# Reading a minibinder's interface with a bacterial Ryr domain protein

The target is a bacterial ryanodine receptor Ryr domain-containing protein, and the sequence used here may be just one domain of it. The site is mostly helical and mixes nonpolar patches with charged side chains.

Target sequence: MDREQTAERLNDIIDELADIEHERWAHWQRYMHNQCEQRPDGSLVIPPDLAAQWERQIATPYRDLTDQEKESDREQVRKYLPTIVRTLSDP

The starting minibinder, 91 residues long: SSEEMKKRIRNLGLSNDQIVFFGAALARFLVEQAVRRGDPFSYRYAFRLGYALFDELADAYGIPEEEREKLEKELDKAMDEIEAEFRRRLQ

The two are predicted to dock like this:
């Protein structure tokens, strides 16, 4: 299977991939909201230590991550793998 | 399990070029999702997950470190092209 055929198969399941990404994103958003202090007006405040931690993570390219951080990213990728492998395994 | 998934990946018979392609394809998909959400923090993360997928696939095929380094340079080129494309779209 060449790159063009592979890309076409992935595009055929784009909605499934989008659902997986939405759930990953929603899970992260829920986690972040749960770490915040809620103000009386309903706004959310990110604790300073977490804000600093998240800025460091945003700024770090994959190559510069620790092995543990790379494994965390790989765990997220494994949420997509069953769907990708299934589509590529189909005739 | 992780071992069962590695067997399924190996049974796909992916070439080294396809492994690089998949890393880049996931990154492109996730960048597109981040742009649609207006979420610049997801932008860097999309590239991290592309590299993480490359690592998952390279491990499943047992690619030696020296060859992996060559493939990562090819992936870097693909990632630069994706980033340049989306920077132009965001202008």
């Amino acid at each position: 299977m060449d790159r063009e055929q592979t890309a076409e198969r992935l595009n055929d399941i784009i909605d499934e991939l989008a659902d997986i990404e939405h759930e990953r994103w929603a899970h992260w958003q829920r986690y972040m909201h749960n770490q915040c202090e809620q103000r009386p007006d309903g706004s959310l405040v990110i604790p300073p230590d977490l804000a600093a931690q998240w800025e460091r993570q945003i700024a770090t390219p994959y190559r510069d991550l620790t092995d543990q951080e790379k494994e965390s990213d790989r765990e997220q990728v494994r949420k997509y793998l069953p769907t990708i492998v299934r589509t590529l395994s189909d005739p | 399990s992780s071992e069962e998934m590695k067997k399924r990946i190996r049974n796909l018979g992916l070439s080294n070029d396809q492994i690089v392609f998949f890393g880049a394809a996931l990154a492109r998909f996730l960048v597109e999702q981040a742009v649609r959400r207006g979420d610049p923090f997801s932008y860097r993360y999309a590239f991290r997950l592309g590299y993480a997928l490359f690592d998952e696939l390279a491990d499943a095929y047992g690619i030696p470190e020296e060859e992996r380094e060559k493939l990562e340079k090819e992936l870097d080129k693909a990632m630069d092209e994706i980033e340049a494309e989306f920077r132009r779209r965001l202008q």

All structures here are computed, as is every verdict on whether a change strengthens, weakens or maintains binding; nothing is measured. Each step modifies the baseline, meaning the best design so far, and is compared with it. Replacements carry forward only where stated. Residues belong to the binder unless identified as the target's.

## Helix 1 and the central interface

L12 rests against target V85, L88 and S89, and A52 against target Y62, D73 and R74. Do L12H and A52K together cost us anything in binding?

Yes, the predicted loss is large. The variant cannot be placed reliably on the target, so its contacts are unknown. Both replacements put polar groups where nonpolar ones sat, and either could be responsible.

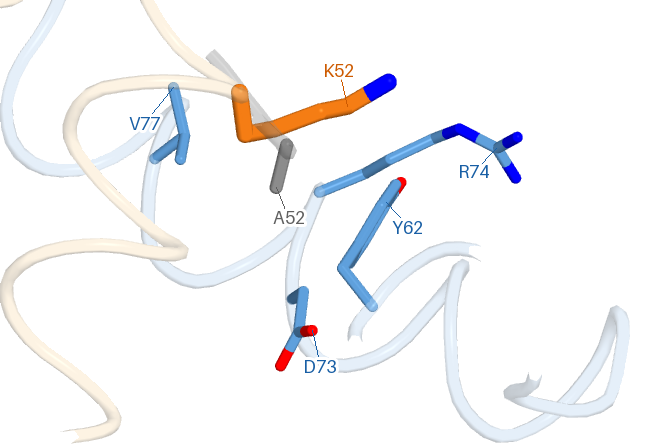
A52K beside target Y62, D73, R74 and V77, with the old side chain gray, the new one orange and target residues blue. In every panel, a dashed line is a polar contact in that particular model; the discussion ignores those that don't recur across predictions.

R8 touches target V85, while D55 hydrogen-bonds to target Y62 and lies against target R74. Is it true that R8V with D55K would leave binding unaffected?

No, predicted binding drops sharply. V8 still reaches target V85, but K55 loses the hydrogen bond and the arginine contact. A positive charge near target R74 is a plausible problem, although R8V may contribute.

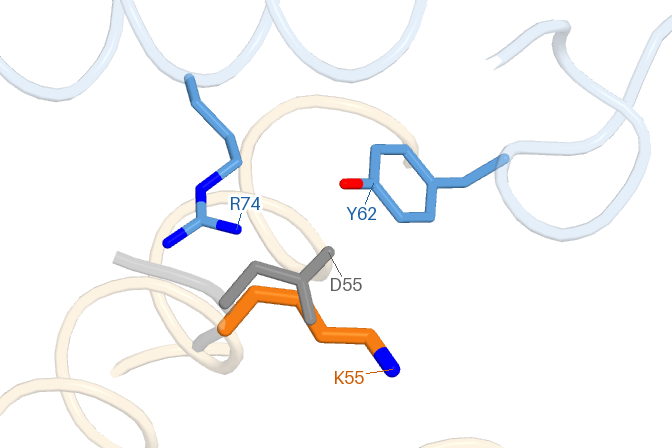
D55K with target Y62 and R74.

S42 grazes target W25, and R44 leans on target I58. Do S42G and R44A weaken the interaction?

No, the modelled interaction tightens, and both enter the baseline. G42 grazes target R24, and A44 still meets target I58. Nearby, D39 gains a salt bridge to target R24 and contact with target W25, and F41 reaches target W54. R37 loses its salt bridge to target E21 but escapes the like charge of target R24. Smaller side chains may let this region settle better, though neither replacement is tested alone.

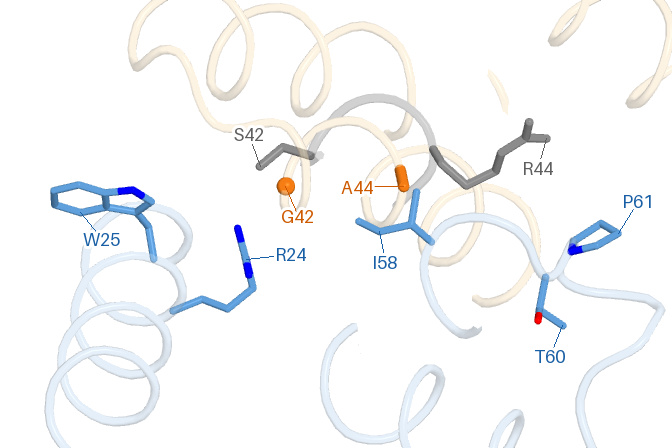
R44A and S42G with target R24, W25 and I58.

R37 now lies against target W25, and D55 still engages target Y62 and R74. Is binding increased, decreased or unchanged by R37P with D55T?

Decreased, in the prediction. P37 makes no lasting contact, and T55 keeps target R74 but loses target Y62. Proline may distort the end of helix 2, threonine may be too short for the hydrogen bond, or both.

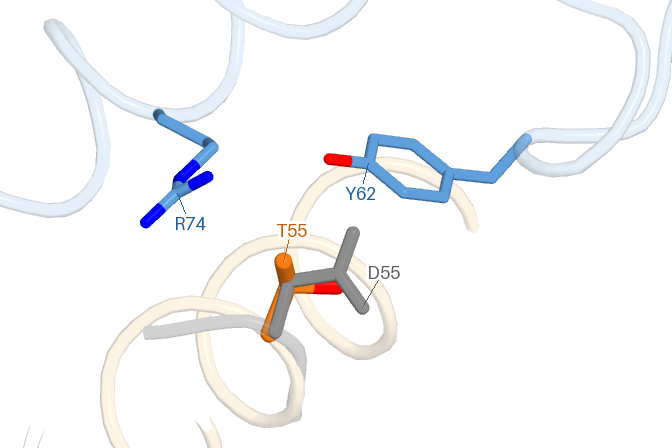
D55T beside target Y62 and R74.

L12 covers target V85, L88 and S89, and L53 meets target V77 and L81. A quick check on L12V with L53R: gain, loss or wash?

A large predicted loss. V12 retains only target L88, and R53 only target V77. Shortening one leucine and swapping the other for a charged residue probably leaves this hydrophobic stripe poorly covered.

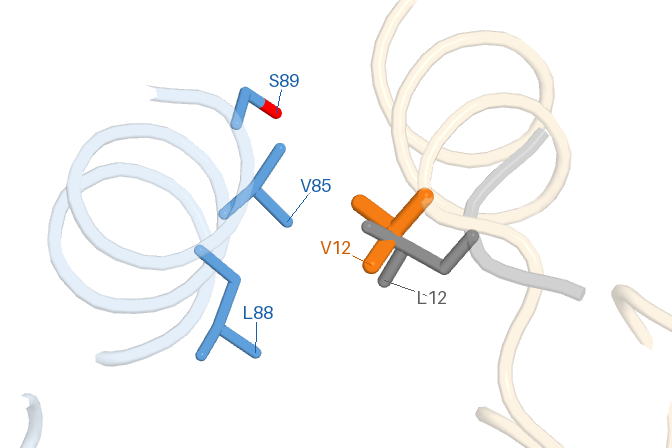
L12V with target V85, L88 and S89.

A44 touches target I58, and Y51 touches target Y62. Do A44I and Y51F cost any binding?

Yes, computed binding falls steeply. Both new residues keep those partners, but D39 parts from target R24 and W25. Bulk at position 44 might disturb the nearby loop, or the tyrosine hydroxyl might matter; the contacts do not settle which.

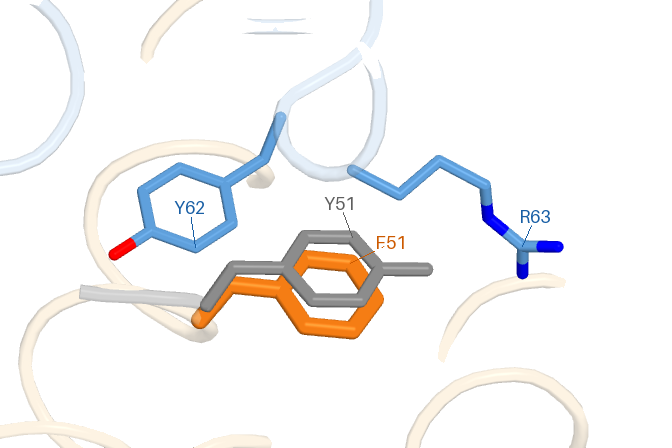
Y51F next to target Y62 and R63.

## Helix 3 and the turn leading into it

A58 has no regular partner on the target. Would A58V leave binding unaffected?

Yes, predicted binding is essentially unaffected, and the baseline keeps alanine. V58 also stays clear of the target, which likely explains the tolerance. A salt bridge appears between E72 and target R63 without evident benefit.

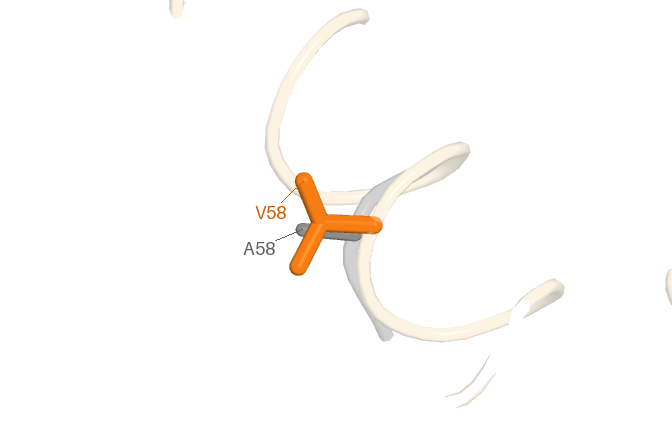
A58V, with no target residue near enough to draw.

A52 nestles among target Y62, D73 and R74. Does A52D weaken the interaction?

Yes, the modelled interaction weakens greatly. D52 gains a hydrogen bond to target Y62, but brings its negative charge close to target D73, while Y45, R48 and L49 each lose an interaction with that aspartate. Repulsion and crowding probably outweigh the new bond.

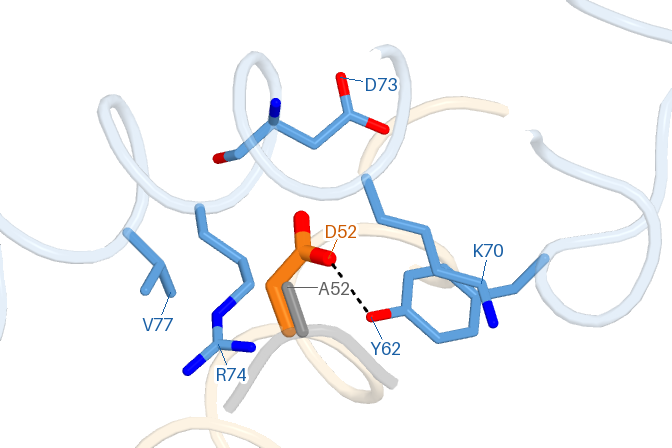
A52D among target Y62, D73, R74 and V77.

L49 lies across target D73, Q76 and V77. Does L49I leave binding increased, decreased or unchanged?

About unchanged, as predicted, so leucine stays. I49 keeps these neighbors and adds target Y80, and Y45 moves its hydrogen bond from target D73 to target Y80. A similar nonpolar side chain seems to serve equally well.

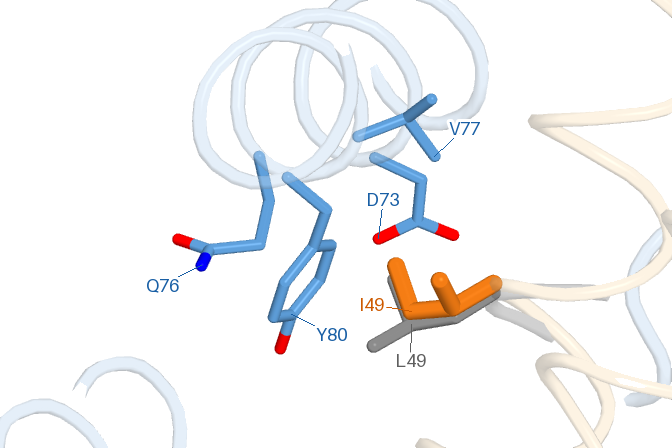
L49I with target D73, Q76, V77 and Y80.

R37 rests on target W25. Is R37N a gain, a loss or a wash?

A predicted wash, and it is not kept. N37 still touches the tryptophan, suggesting that this contact needs neither the length nor the charge of arginine.

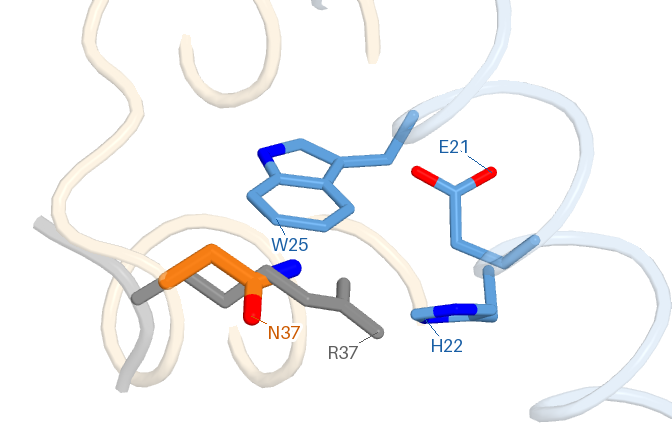
R37N near target E21, H22 and W25.

L49 contacts target D73, Q76 and V77, and D55 contacts target Y62 and R74. Do L49S and D55E cost us anything?

No, predicted binding roughly holds, and the baseline stands. S49 only brushes target V77, whereas E55 keeps the hydrogen bond to target Y62 and adds a salt bridge to target R74. That bridge may offset the lost packing, or both replacements may simply be mild.

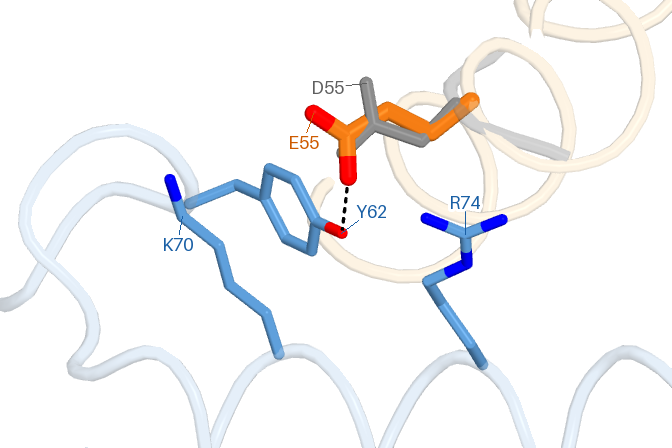
D55E with target Y62, K70 and R74.

D39, in the loop, forms a salt bridge with target R24 and touches target W25. Is it true that D39I would leave binding unaffected?

No, binding is predicted to drop. I39 cannot form the bridge and hardly reaches the tryptophan, and F41 loses target W54 and I58. The aspartate probably helps seat the start of helix 3.

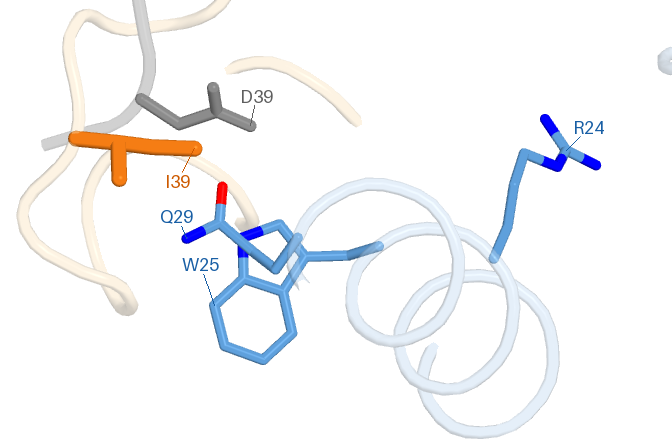
D39I beside target R24, W25 and Q29.

Y45 lies against target R24 and D73, hydrogen-bonding to the latter. Does Y45P weaken the interaction?

Yes, the computed interaction weakens. P45 has no stable target contact, and D39 and F41 lose contacts too. Proline removes the large side chain and lacks a backbone hydrogen-bond donor, so it may both leave a gap and unsettle helix 3.

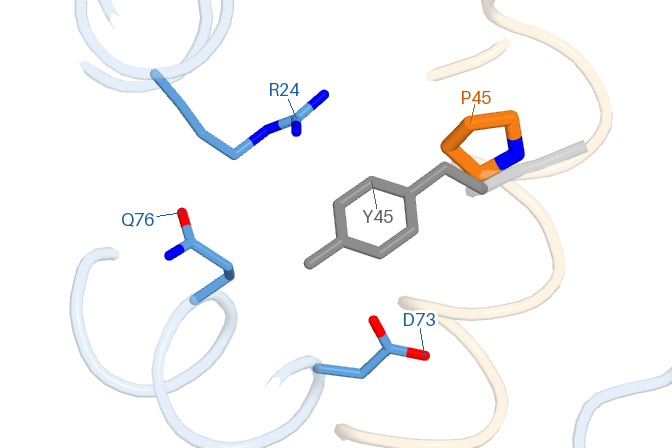
Y45P with target R24, D73 and Q76.

## Helix 2 and the helices beyond it

In the current baseline, F22 touches target L88. Is binding increased, decreased or unchanged by F22I?

Increased, by prediction, and F22I joins the baseline. I22 meets target T6 instead. Q18 gains a hydrogen bond to that threonine, F21 reaches target A7 and I9 reaches target L81, although D39 loses its contacts. The smaller hydrophobic side chain may let helices 1 and 2 fit more closely.

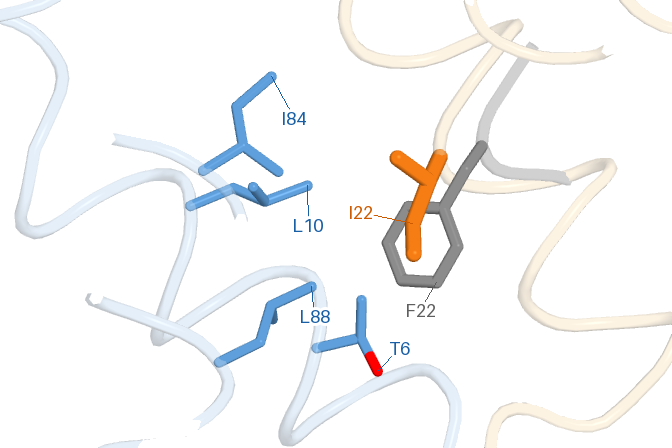
F22I among target T6, L10, I84 and L88.

A52 sits against target Y62, D73, R74 and V77, and D76 in helix 4 forms a salt bridge with target R63. What about A52D with D76W: gain, loss or wash?

A predicted loss. D52 again faces the like charge of target D73, the likely liability given its effect alone. W76 trades the salt bridge for packing and a backbone hydrogen bond with target Y62. The drop is smaller than for A52D alone, but the baseline differs, so tryptophan cannot be credited.

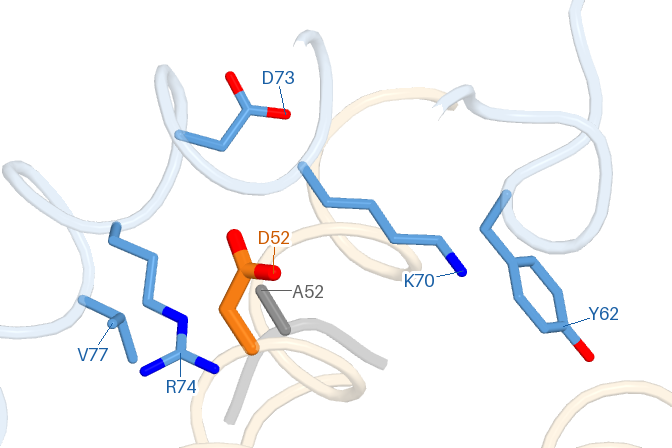
A52D with target Y62, K70, D73, R74 and V77.

R37 currently forms a salt bridge with target E21 and touches target W25, while Y45 meets target R24 and hydrogen-bonds to target D73. Do R37T and Y45L cost any binding?

No, predicted binding improves, and both are carried forward. T37 keeps target W25 and L45 keeps target R24, though both polar links disappear. D39 regains its contacts, and L49 again reaches target Q76. More compact side chains may suit this region, but their separate effects are not isolated.

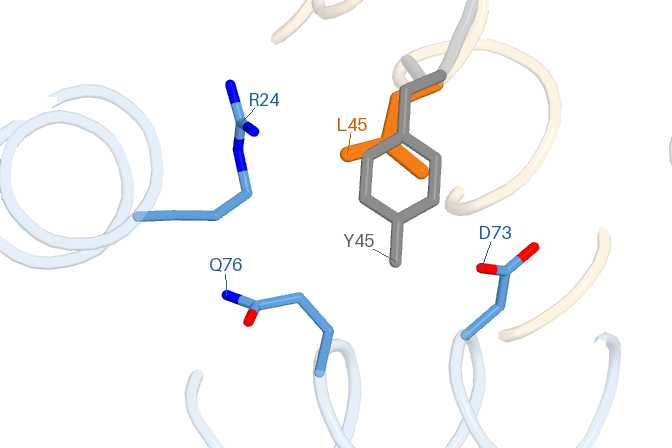
Y45L beside target R24, D73 and Q76.

P40, at the start of helix 3, only skims target I58. Would P40N leave binding unaffected?

Yes, computed binding is essentially the same, and proline stays. N40 makes the same glancing contact, so this side chain probably contributes little.

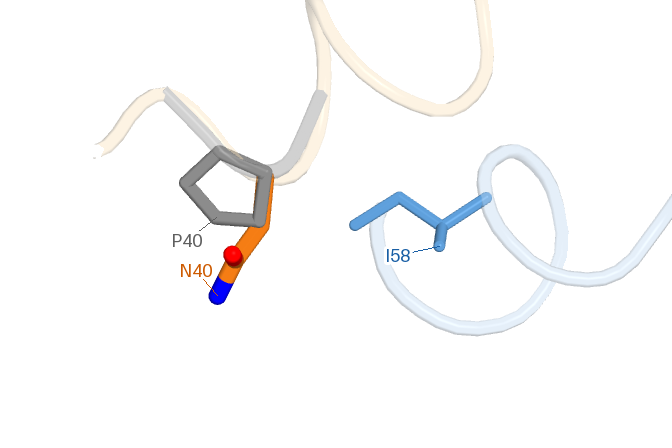
P40N near target I58.

F21 covers target R3, T6 and A7, and F29 covers target I14, L17 and A18. Do F21M and F29G weaken the interaction?

Yes, the predicted weakening is large. M21 loses target A7, G29 keeps just a trace of contact with target I14, and Q33 leaves target E21. Glycine uncovers a hydrophobic patch and favors helices poorly, making it the likelier cause, though F21M may share the blame.

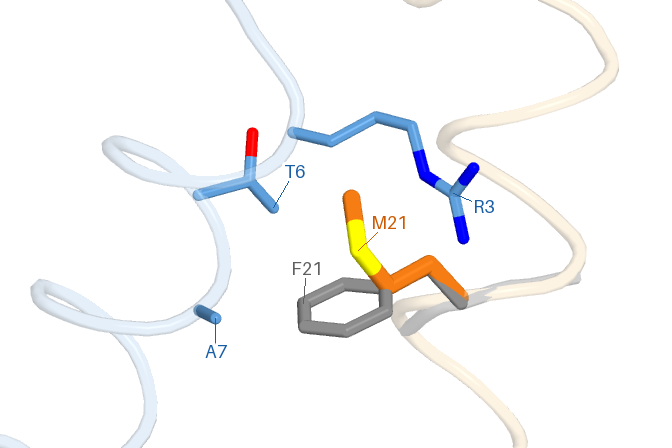
F21M with target R3, T6 and A7.

T37 touches target W25, while F86 in helix 4 has no consistent target contact. Do T37R and F86I leave binding increased, decreased or unchanged?

Roughly unchanged in the model, and neither is kept. R37 meets the same tryptophan, and I86 stays off the target. Position 37 again seems tolerant of different polar residues, which hints, without proving, that Y45L mattered more than R37T.

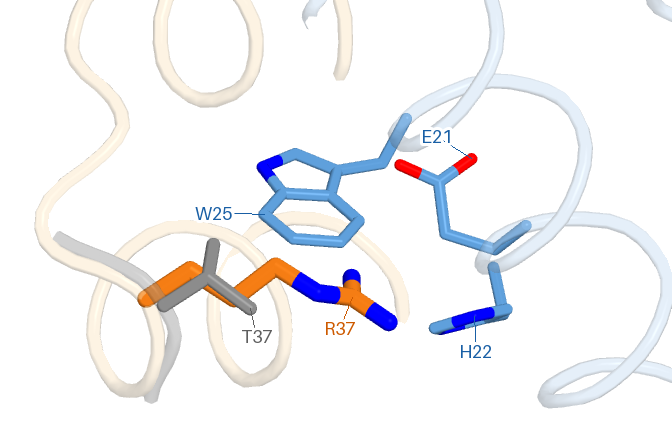
T37R beside target E21, H22 and W25.

## The interface as a whole

The best design combines F22I, R37T, S42G, R44A and Y45L, and is predicted to bind far better than the start.

Its sequence: SSEEMKKRIRNLGLSNDQIVFIGAALARFLVEQAVRTGDPFGYALAFRLGYALFDELADAYGIPEEEREKLEKELDKAMDEIEAEFRRRLQ

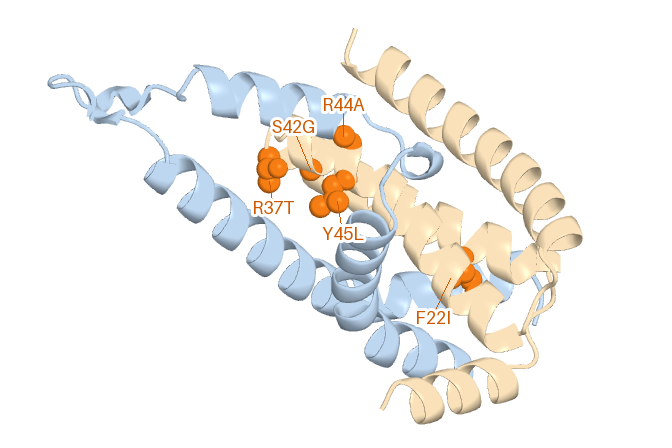
The final complex, with the target pale blue, the binder pale orange and side chains that differ from the start as orange spheres.

What does this target want from a binder?

The predictions favor hydrophobic cover for its nonpolar patches: L12 against target V85 and L88, L53 against target V77 and L81, F29 against target I14, L17 and A18, and F21 near the target's N-terminus. The evidence for these comes from paired replacements. Larger is not always better, since isoleucine outranks phenylalanine at position 22, and the favored design has small residues at 42 and 44 and leucine at 45.

Around that packing, the models favor complementary charges. D39 pairs with target R24, and an acid at position 55, aspartate or glutamate, hydrogen-bonds to target Y62 beside target R74. The final model also links R48 to target D73, E56 to target R74 and R78, D59 to target R74 and D76 to target R63, although none of these is tested alone.

Positions 37, 40, 49 and 58 allow some variation. The predictions favor keeping alanine at 52, and argue against an acid there, a hydrophobic replacement for D39 and proline at 45. Less directly, they warn against proline at 37, a positive charge at 53 or 55, and cutting back the hydrophobic side chains at 12 and 29.